Designing a nanobody against 5-carboxymethyl-2-hydroxymuconate isomerase

The nanobody covers a mostly helical surface on this isomerase from Pseudomonadaceae, where small and nonpolar side chains lie beside charged ones. Every structure and binding outcome here is a prediction from a modelled complex, not a measurement.

Target: MPHIAIDYTANLAGDLQPLGLPRKLHEAALALGVFPLNGLRTFARAIDHYHVGADTCDEAFIQIQVRIAPGRPEELRQRIVDTLFATAEQALATLIDKRPVGLQLEITEFDRRLTRMAGSLPTA

Starting nanobody: QVQLQESGGGLVQAGGSLRLSCAASGSISSNDSFGWYRQAPGKQREFVAISARGFTVYAGSVKGRFTISRDNAKNTVYLQMNSLEPEDTAVYYCNVIVGVKAYWGQGTQVTVSA

The two are predicted to dock like this:
């Protein structure tokens, strides 16, 4: 149900992999205790074709999109945003300090009426 | 019903320390997350620290200086604030998320003088 999608510019692949960002975001989201276990999916993709900023000094970008079910109150959504963004910032601190990298995280709600789910993942 | 009461604020000189407490009453699980937020005059309330099950995170501006901790037996969360700077001056609020509902304390004033 919640999906945490990490898109990053491919020029980060070697530097980003050892930082373990998908696992750290997954664990932070579980620690909040507000998501069903089998609905939480965290994944990362390298983006091969990109332009960032002036495109003059190997600029990079990390975009994190968190899709959740509708119906959570605004203050809970803010808690999720604050937790996950701070987790990403902490995990990426050395990378952000040593090279030009943008980091963005946003939450969107999917339309329950236009979503279907099936499968055999354990329920608890 | 959950009620929260902050304490421990006050006036301190730059470089000093304060420890804030947030005592909670009511039905709270060890899985419920606590947060500290702050609001300076004329500014939006901002995130400071969150404590969840086995997990803590901090705003970049306070990392390394502030420590959140939790005593589940007392239903109390703490914020140890070291190396305080005038920019830390704000009303500090704690909250807890229980299920889908947020509960807030009334806040405690922290003032850091140069």

Numbering is sequential along each chain, without an antibody scheme. At the start, binder Ser33, Tyr37 and Asn95 hydrogen-bond to target Arg79. The binder's CDR2 loop covers target Ala28, Ala31, Thr83, Ala86 and Thr87, while CDR3 reaches Pro73, Glu75 and Leu76. All mutations are in the binder, each mutant being built on the running best.

1. Evaluate V100E with A102I: better binder, worse binder, or equivalent? Result: A better binder, by prediction, and the new running best. In CDR3, Val100 rests on target Pro73 and Leu76, whereas Glu100 forms a salt bridge with target Arg72. The larger Ile102 keeps alanine's contact with target Glu75 and adds Arg79. Charge pairing and fuller packing may both contribute.

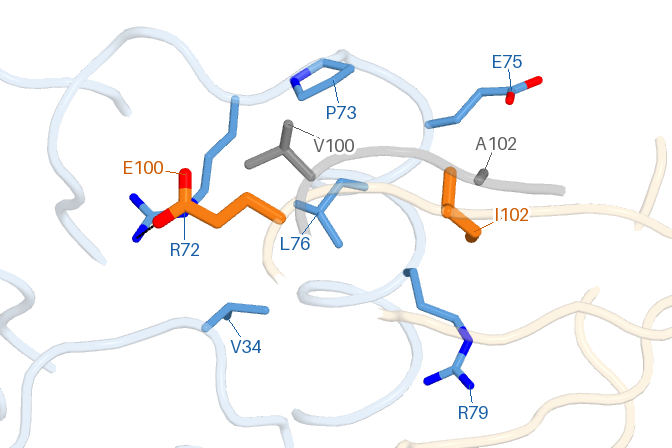
V100E and A102I near target Arg72, Glu75 and Arg79, with old side chains gray, new ones orange and target residues blue. In every panel, a dashed line is a polar contact in that particular model; the text follows the consensus of the predictions, so the two can differ.

2. How does the R53G, Y58S, E100I, I102A mutant stack up against the running best? Result: Far behind in predicted binding. No reliable pose emerges, so new contacts cannot be read. Removing the charge that pairs with target Arg72 and the bulk against Glu75 and Arg79 plausibly hurts, though the CDR2 mutations may too.

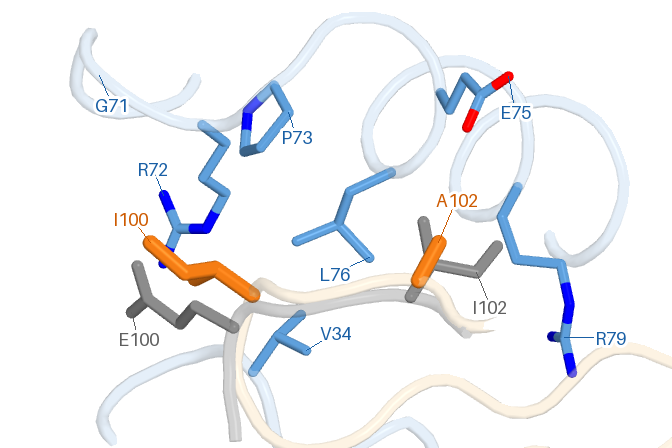
E100I and I102A laid onto the earlier pose, near target Arg72, Glu75 and Arg79.

3. How would you characterise the impact of V57I with G99N on the bound state? Result: It is predicted to be destabilised. Ile57 in CDR2 touches target Ala86, Thr87 and Gln90 just as valine does, and Asn99 in CDR3 finds no lasting partner. Backbone hydrogen bonds from binder Ser33 to target Arg79 and binder Tyr58 to target Gln90 disappear, suggesting a shifted fit.

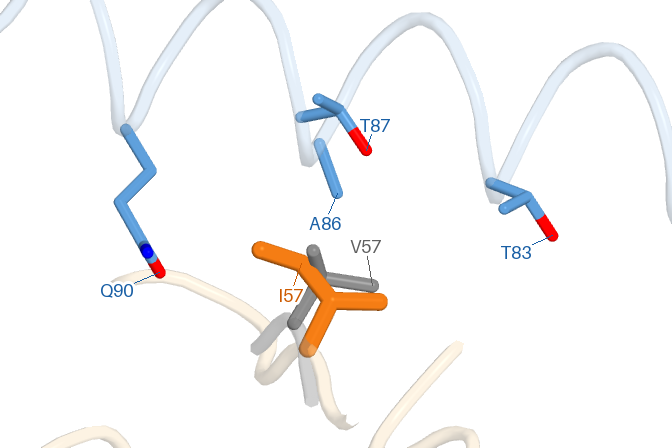
V57I beside target Ala86, Thr87 and Gln90.

4. Does the A52M, N95D mutant retain less affinity than the running best? Result: No, predicted affinity is about the same, and neither mutation is kept. Met52 in CDR2 extends alanine's contact with target Ala31 to Ala28, Leu32 and Thr83. Asp95 in CDR3 turns a hydrogen bond with target Arg79 into a salt bridge. The contacts do not explain the lack of gain.

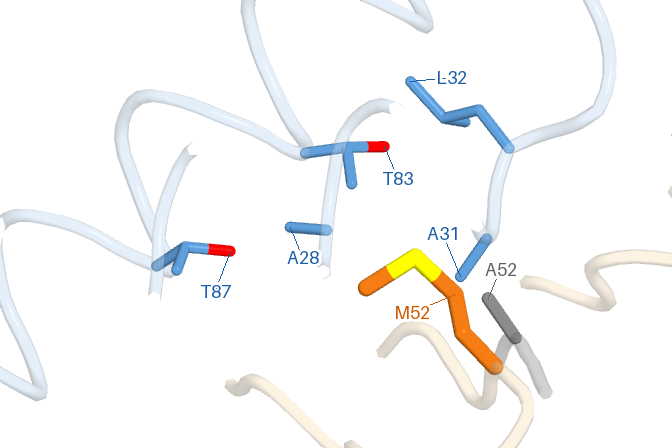
A52M among target Ala28, Ala31, Leu32 and Thr83.

5. True or false: the F34M, A52G, V57S, N95G mutant would outperform the running best. Result: False, it is predicted to do far worse, with no dependable pose. The side chains that meet target Ala31, Ala86, Thr87 and Arg79 are shrunk or removed, which may leave too little to anchor the binder.

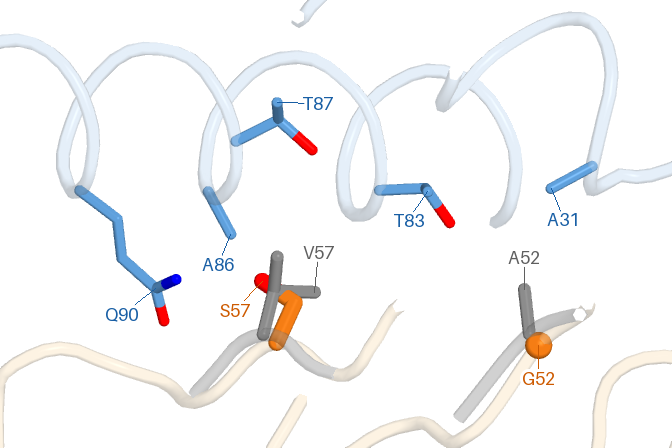
V57S and A52G laid onto the earlier pose, near target Ala31, Ala86 and Thr87.

6. Evaluate N31F with V57I: better, worse, or equivalent? Result: A worse binder in the model. Asn31 in CDR1 only grazes target Ala31, and Phe31 finds no steady contact. Ile57 again adds no partners, and the same backbone bonds vanish as in mutant 3, casting suspicion on the shared V57I.

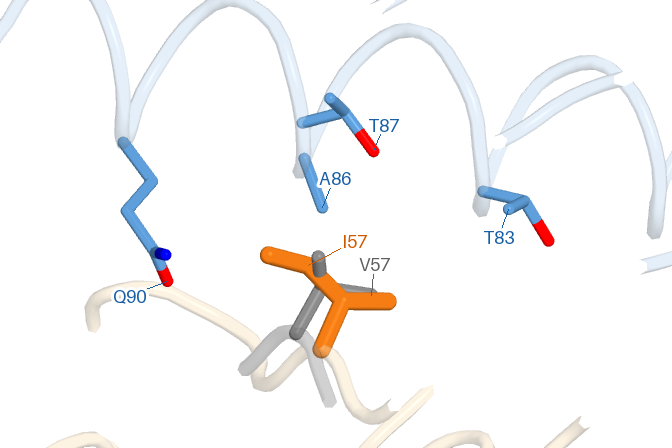
V57I beside target Thr83, Ala86, Thr87 and Gln90.

7. How does the S33D, F34W, A52M, T56I mutant compare with the running best? Result: Far behind in predicted binding, without a trustworthy pose. In the running best, binder Ser33 and Phe34 hydrogen-bond to target Arg79, and binder Thr56 to target Gln90. Altering these together may disturb both sites. Met52 is tolerated in mutant 4, making it a less likely cause.

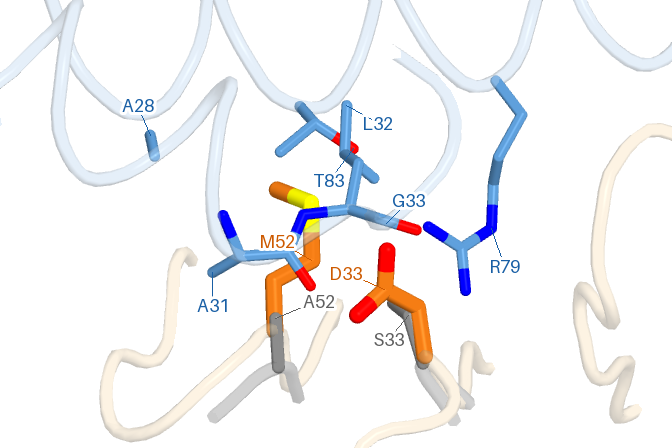
A52M and S33D laid onto the earlier pose, near target Ala31, Leu32 and Arg79.

8. What do A52M and I97L do to the bound state? Result: They are predicted to stabilise it, giving a new running best. Met52 adds target Thr83 to the Ala31 contact. In CDR3, Leu97 keeps isoleucine's contacts with target Leu76 and Arg79 and also reaches Leu32 and Val34. Leucine's branching, farther from the backbone, may suit this hydrophobic patch, though neither mutation is tested alone.

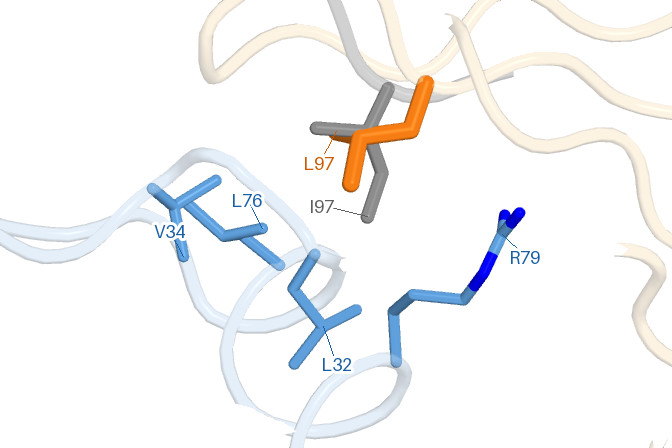
I97L among target Leu32, Val34, Leu76 and Arg79.

9. Does the V57I, N95D mutant retain less affinity than the running best? Result: Yes, its predicted affinity is lower. Asp95 replaces asparagine's hydrogen bond to target Arg79 with a salt bridge, but Ile57 loses valine's contact with target Gln90. With mutants 3 and 6, this suggests that an extra methylene fits poorly here.

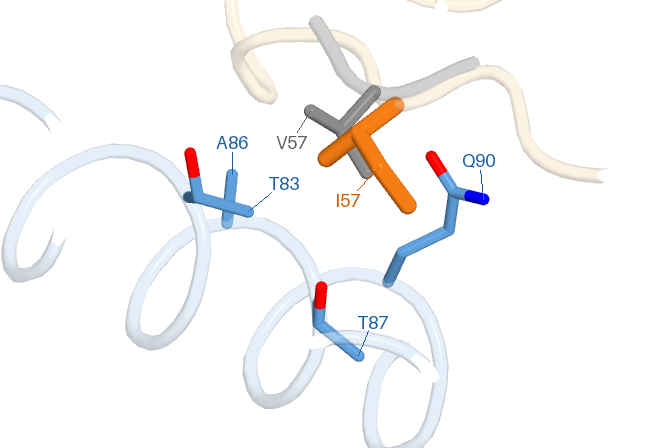
V57I near target Ala86, Thr87 and Gln90.

10. True or false: the N95I, G99E mutant would outperform the running best. Result: False, predicted binding is far worse and no credible pose is found. Isoleucine cannot replace the hydrogen bond from binder Asn95 to target Arg79. Glu99 also puts a charge where glycine skims the nonpolar target Val34. Either could be costly.

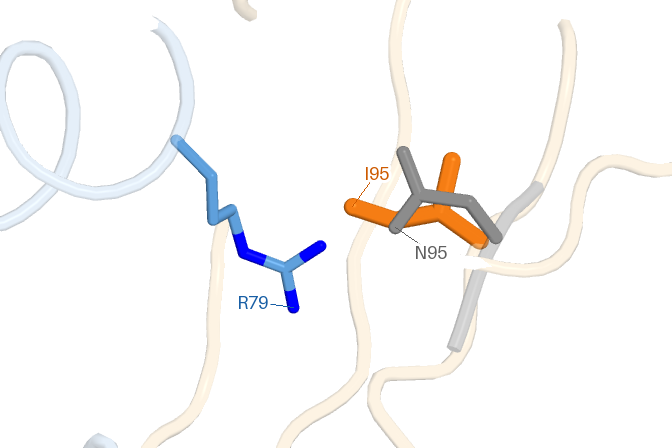
N95I laid onto the earlier pose, beside target Arg79.

11. Evaluate T56V with I102T: better, worse, or equivalent? Result: A worse binder, as modelled. Val56 loses threonine's backbone hydrogen bond to target Gln90. Where Ile102 lies against target Glu75 and Arg79, the smaller, polar Thr102 merely brushes Glu75 and Leu76. Both sites appear to loosen.

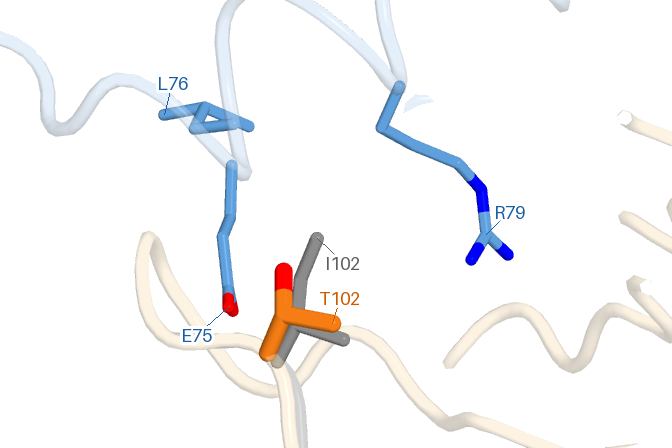
I102T near target Glu75, Leu76 and Arg79.

12. How does the E100W, I102V mutant stack up against the running best? Result: Roughly level in predicted binding, and not carried forward. Trp100 gives up the salt bridge but spreads across target Val34, Arg72, Pro73 and Leu76. Val102 holds target Glu75 and loses Arg79. Broad aromatic packing may compensate for these losses.

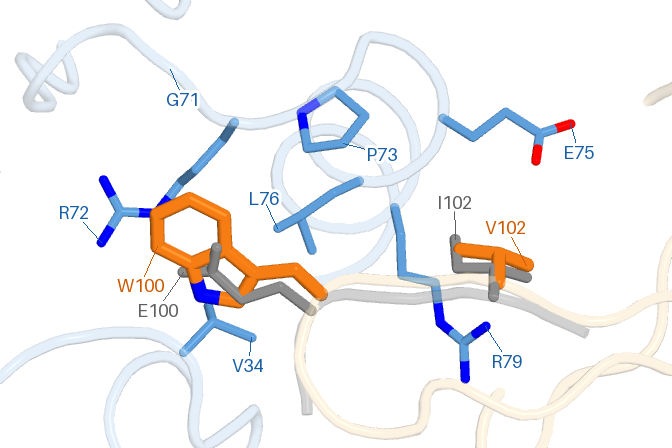
E100W and I102V near target Val34, Arg72, Pro73, Glu75 and Leu76.

13. How do V57M and E100I affect the bound state? Result: It is destabilised in the model. Met57 trades target Gln90 for Thr83. Ile100 keeps only target Leu76, losing Val34 and the Arg72 salt bridge. It offers neither glutamate's charge nor tryptophan's breadth, which may account for part of the decline.

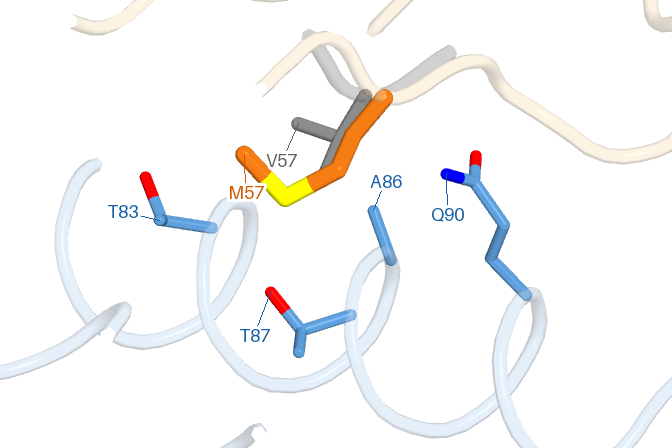
V57M beside target Thr83, Ala86, Thr87 and Gln90.

14. Does the F34Y, F55A mutant retain less affinity than the running best? Result: No, predicted affinity is about equal, and the running best stays. Tyr34, like Phe34, hardly meets target Arg79. Ala55 gives up the ring's contacts with target Ala28 and Ala31, while binder Met52 picks up Ala28. The ring in CDR2 seems dispensable.

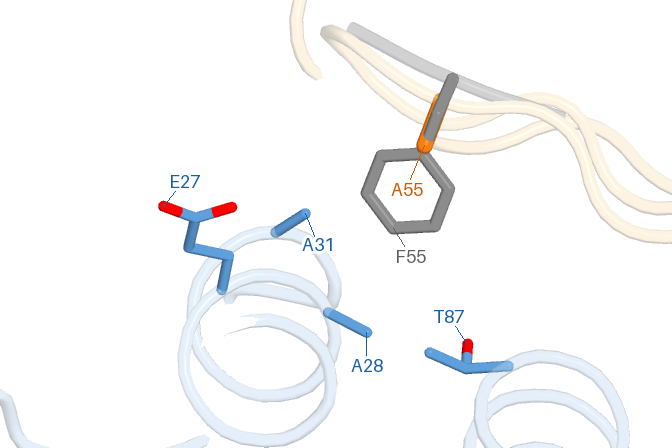
F55A near target Ala28 and Ala31.

15. True or false: the S33W, R53I, V57S, I102L mutant would outperform the running best. Result: False, it is expected to bind far worse, and its pose is unresolved. Tryptophan may crowd target Arg79 where binder Ser33 hydrogen-bonds, and Ser57 offers less nonpolar surface to target Ala86 and Thr87. No single mutation can be blamed.

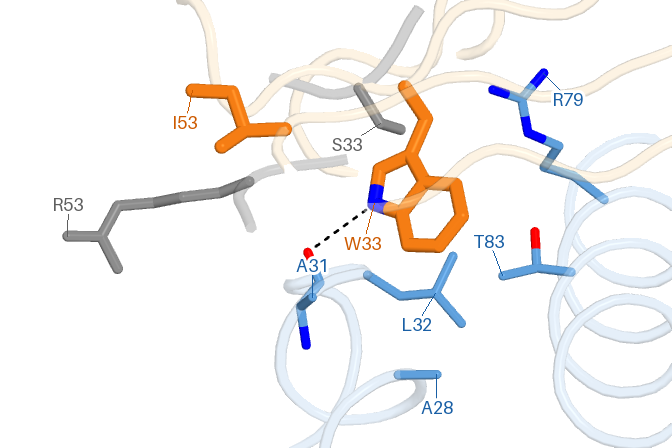
S33W and R53I near target Ala31 and Arg79.

16. Evaluate F34E with N95K: better, worse, or equivalent? Result: A far worse binder by prediction, with no convincing pose. Lys95 puts a positive charge where asparagine bonds to target Arg79, inviting repulsion. Glu34 replaces a ring that scarcely touches the target and might instead disturb the nanobody itself.

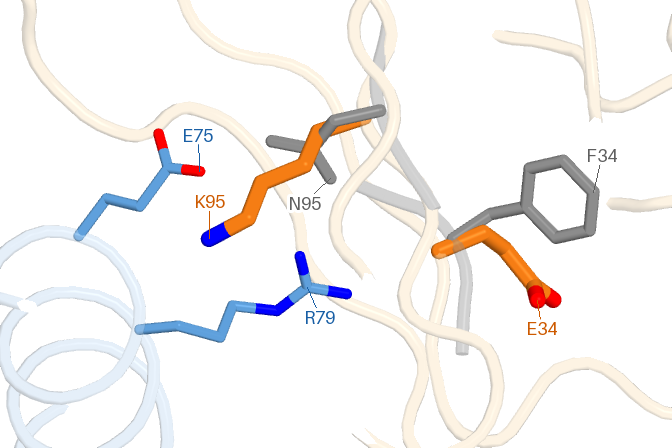
N95K and F34E laid onto the earlier pose, near target Glu75 and Arg79.

17. How does the F34M, F55I, Y58T, N95D mutant compare with the running best? Result: Ahead in predicted binding, so all these mutations are kept. Asp95 upgrades the hydrogen bond with target Arg79 to a salt bridge. Ile55 meets target Glu27 in place of Ala28 and Ala31, Thr58 preserves the backbone bond to target Gln90, and Met34 has no steady contact. Binder Gly60 gains a backbone bond to target Glu89. Since mutants 4 and 9 carry N95D without improving, the salt bridge cannot take sole credit.

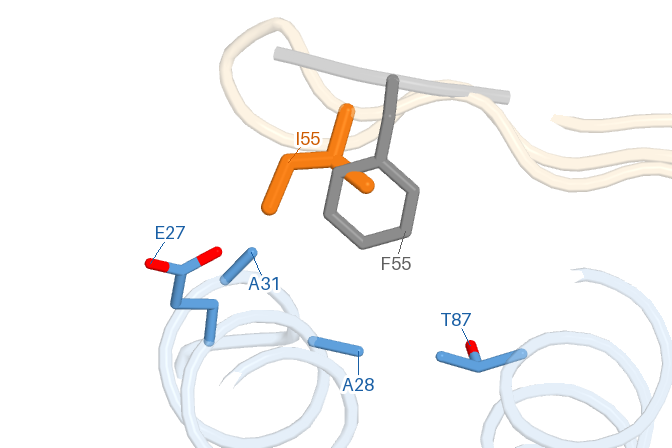
F55I near target Glu27, Ala28 and Ala31.

18. What is the impact of R53K with T56A on the bound state? Result: It is essentially unaltered in the model, and the running best stands. Lys53 touches target Ala31 more lightly than arginine does. Ala56 keeps the bond to target Gln90, which runs through the backbone and so needs no threonine hydroxyl.

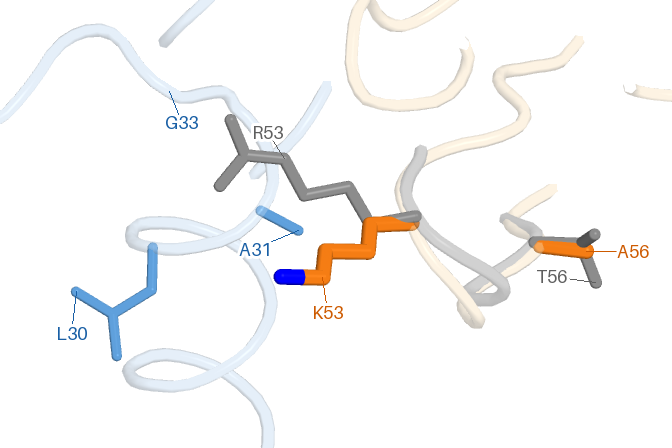
R53K and T56A, with target Leu30, Ala31 and Gly33.

19. Does the M52L, L97Y mutant retain less affinity than the running best? Result: Yes, it is predicted to retain less. Leu52 has methionine's partners, and Tyr97 adds target Arg79 to Val34 and Leu76. However, binder Ile50, Arg53 and Val57 lose target Thr83, Ala31 and Thr87, respectively. The new shapes may unseat CDR2.

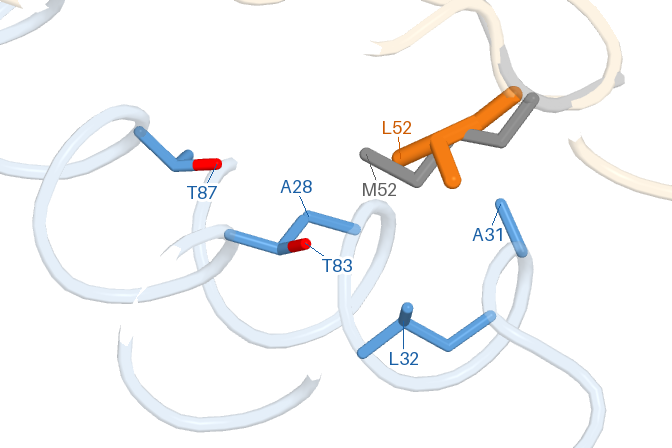
M52L among target Ala28, Ala31, Leu32 and Thr83.

The overall best is mutant 17, predicted to bind far better than the start through a confidently modelled interface. It carries F34M, A52M, F55I, Y58T, N95D, I97L, V100E and A102I.

Final nanobody: QVQLQESGGGLVQAGGSLRLSCAASGSISSNDSMGWYRQAPGKQREFVAISMRGITVTAGSVKGRFTISRDNAKNTVYLQMNSLEPEDTAVYYCDVLVGEKIYWGQGTQVTVSA

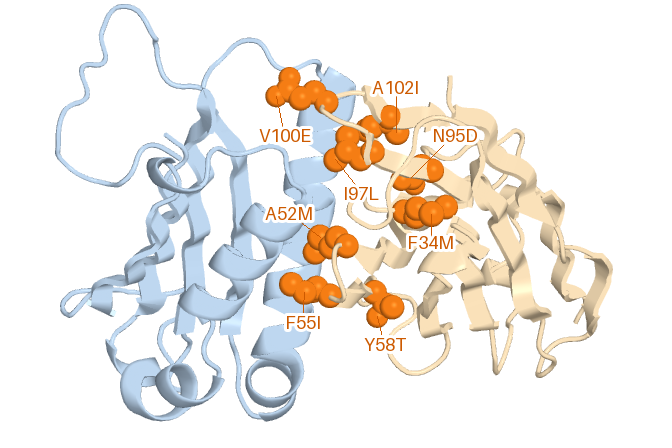
The final complex, target pale blue and binder pale orange, with side chains that differ from the start as orange spheres.

For this target, the predictions favor acidic partners for its arginines and well-fitted nonpolar side chains nearby. Binder Asp95 pairs with target Arg79, where asparagine also serves. Binder Glu100 pairs with target Arg72, although tryptophan is tolerated there. Nonpolar packing comes from binder Met52 on target Ala28, Ala31, Leu32 and Thr83, Val57 on Ala86 and Thr87, Leu97 on Val34 and Leu76, and Ile102 on Glu75 and Arg79.

The models also keep the binder's framework contacts: Tyr37 and Phe47 at target Asp82, Trp104 at target Glu75, and a salt bridge from Lys63 to target Asp97. Binder positions 56 and 58 hold target Gln90 through the backbone, and position 55 needs no aromatic ring.

The predictions argue against replacing binder Val57, putting glycine, isoleucine or lysine at 95, or using isoleucine at 100 and alanine or threonine at 102. Replacing binder Ser33 also looks risky. Because mutations always come in groups, each preference remains an inference.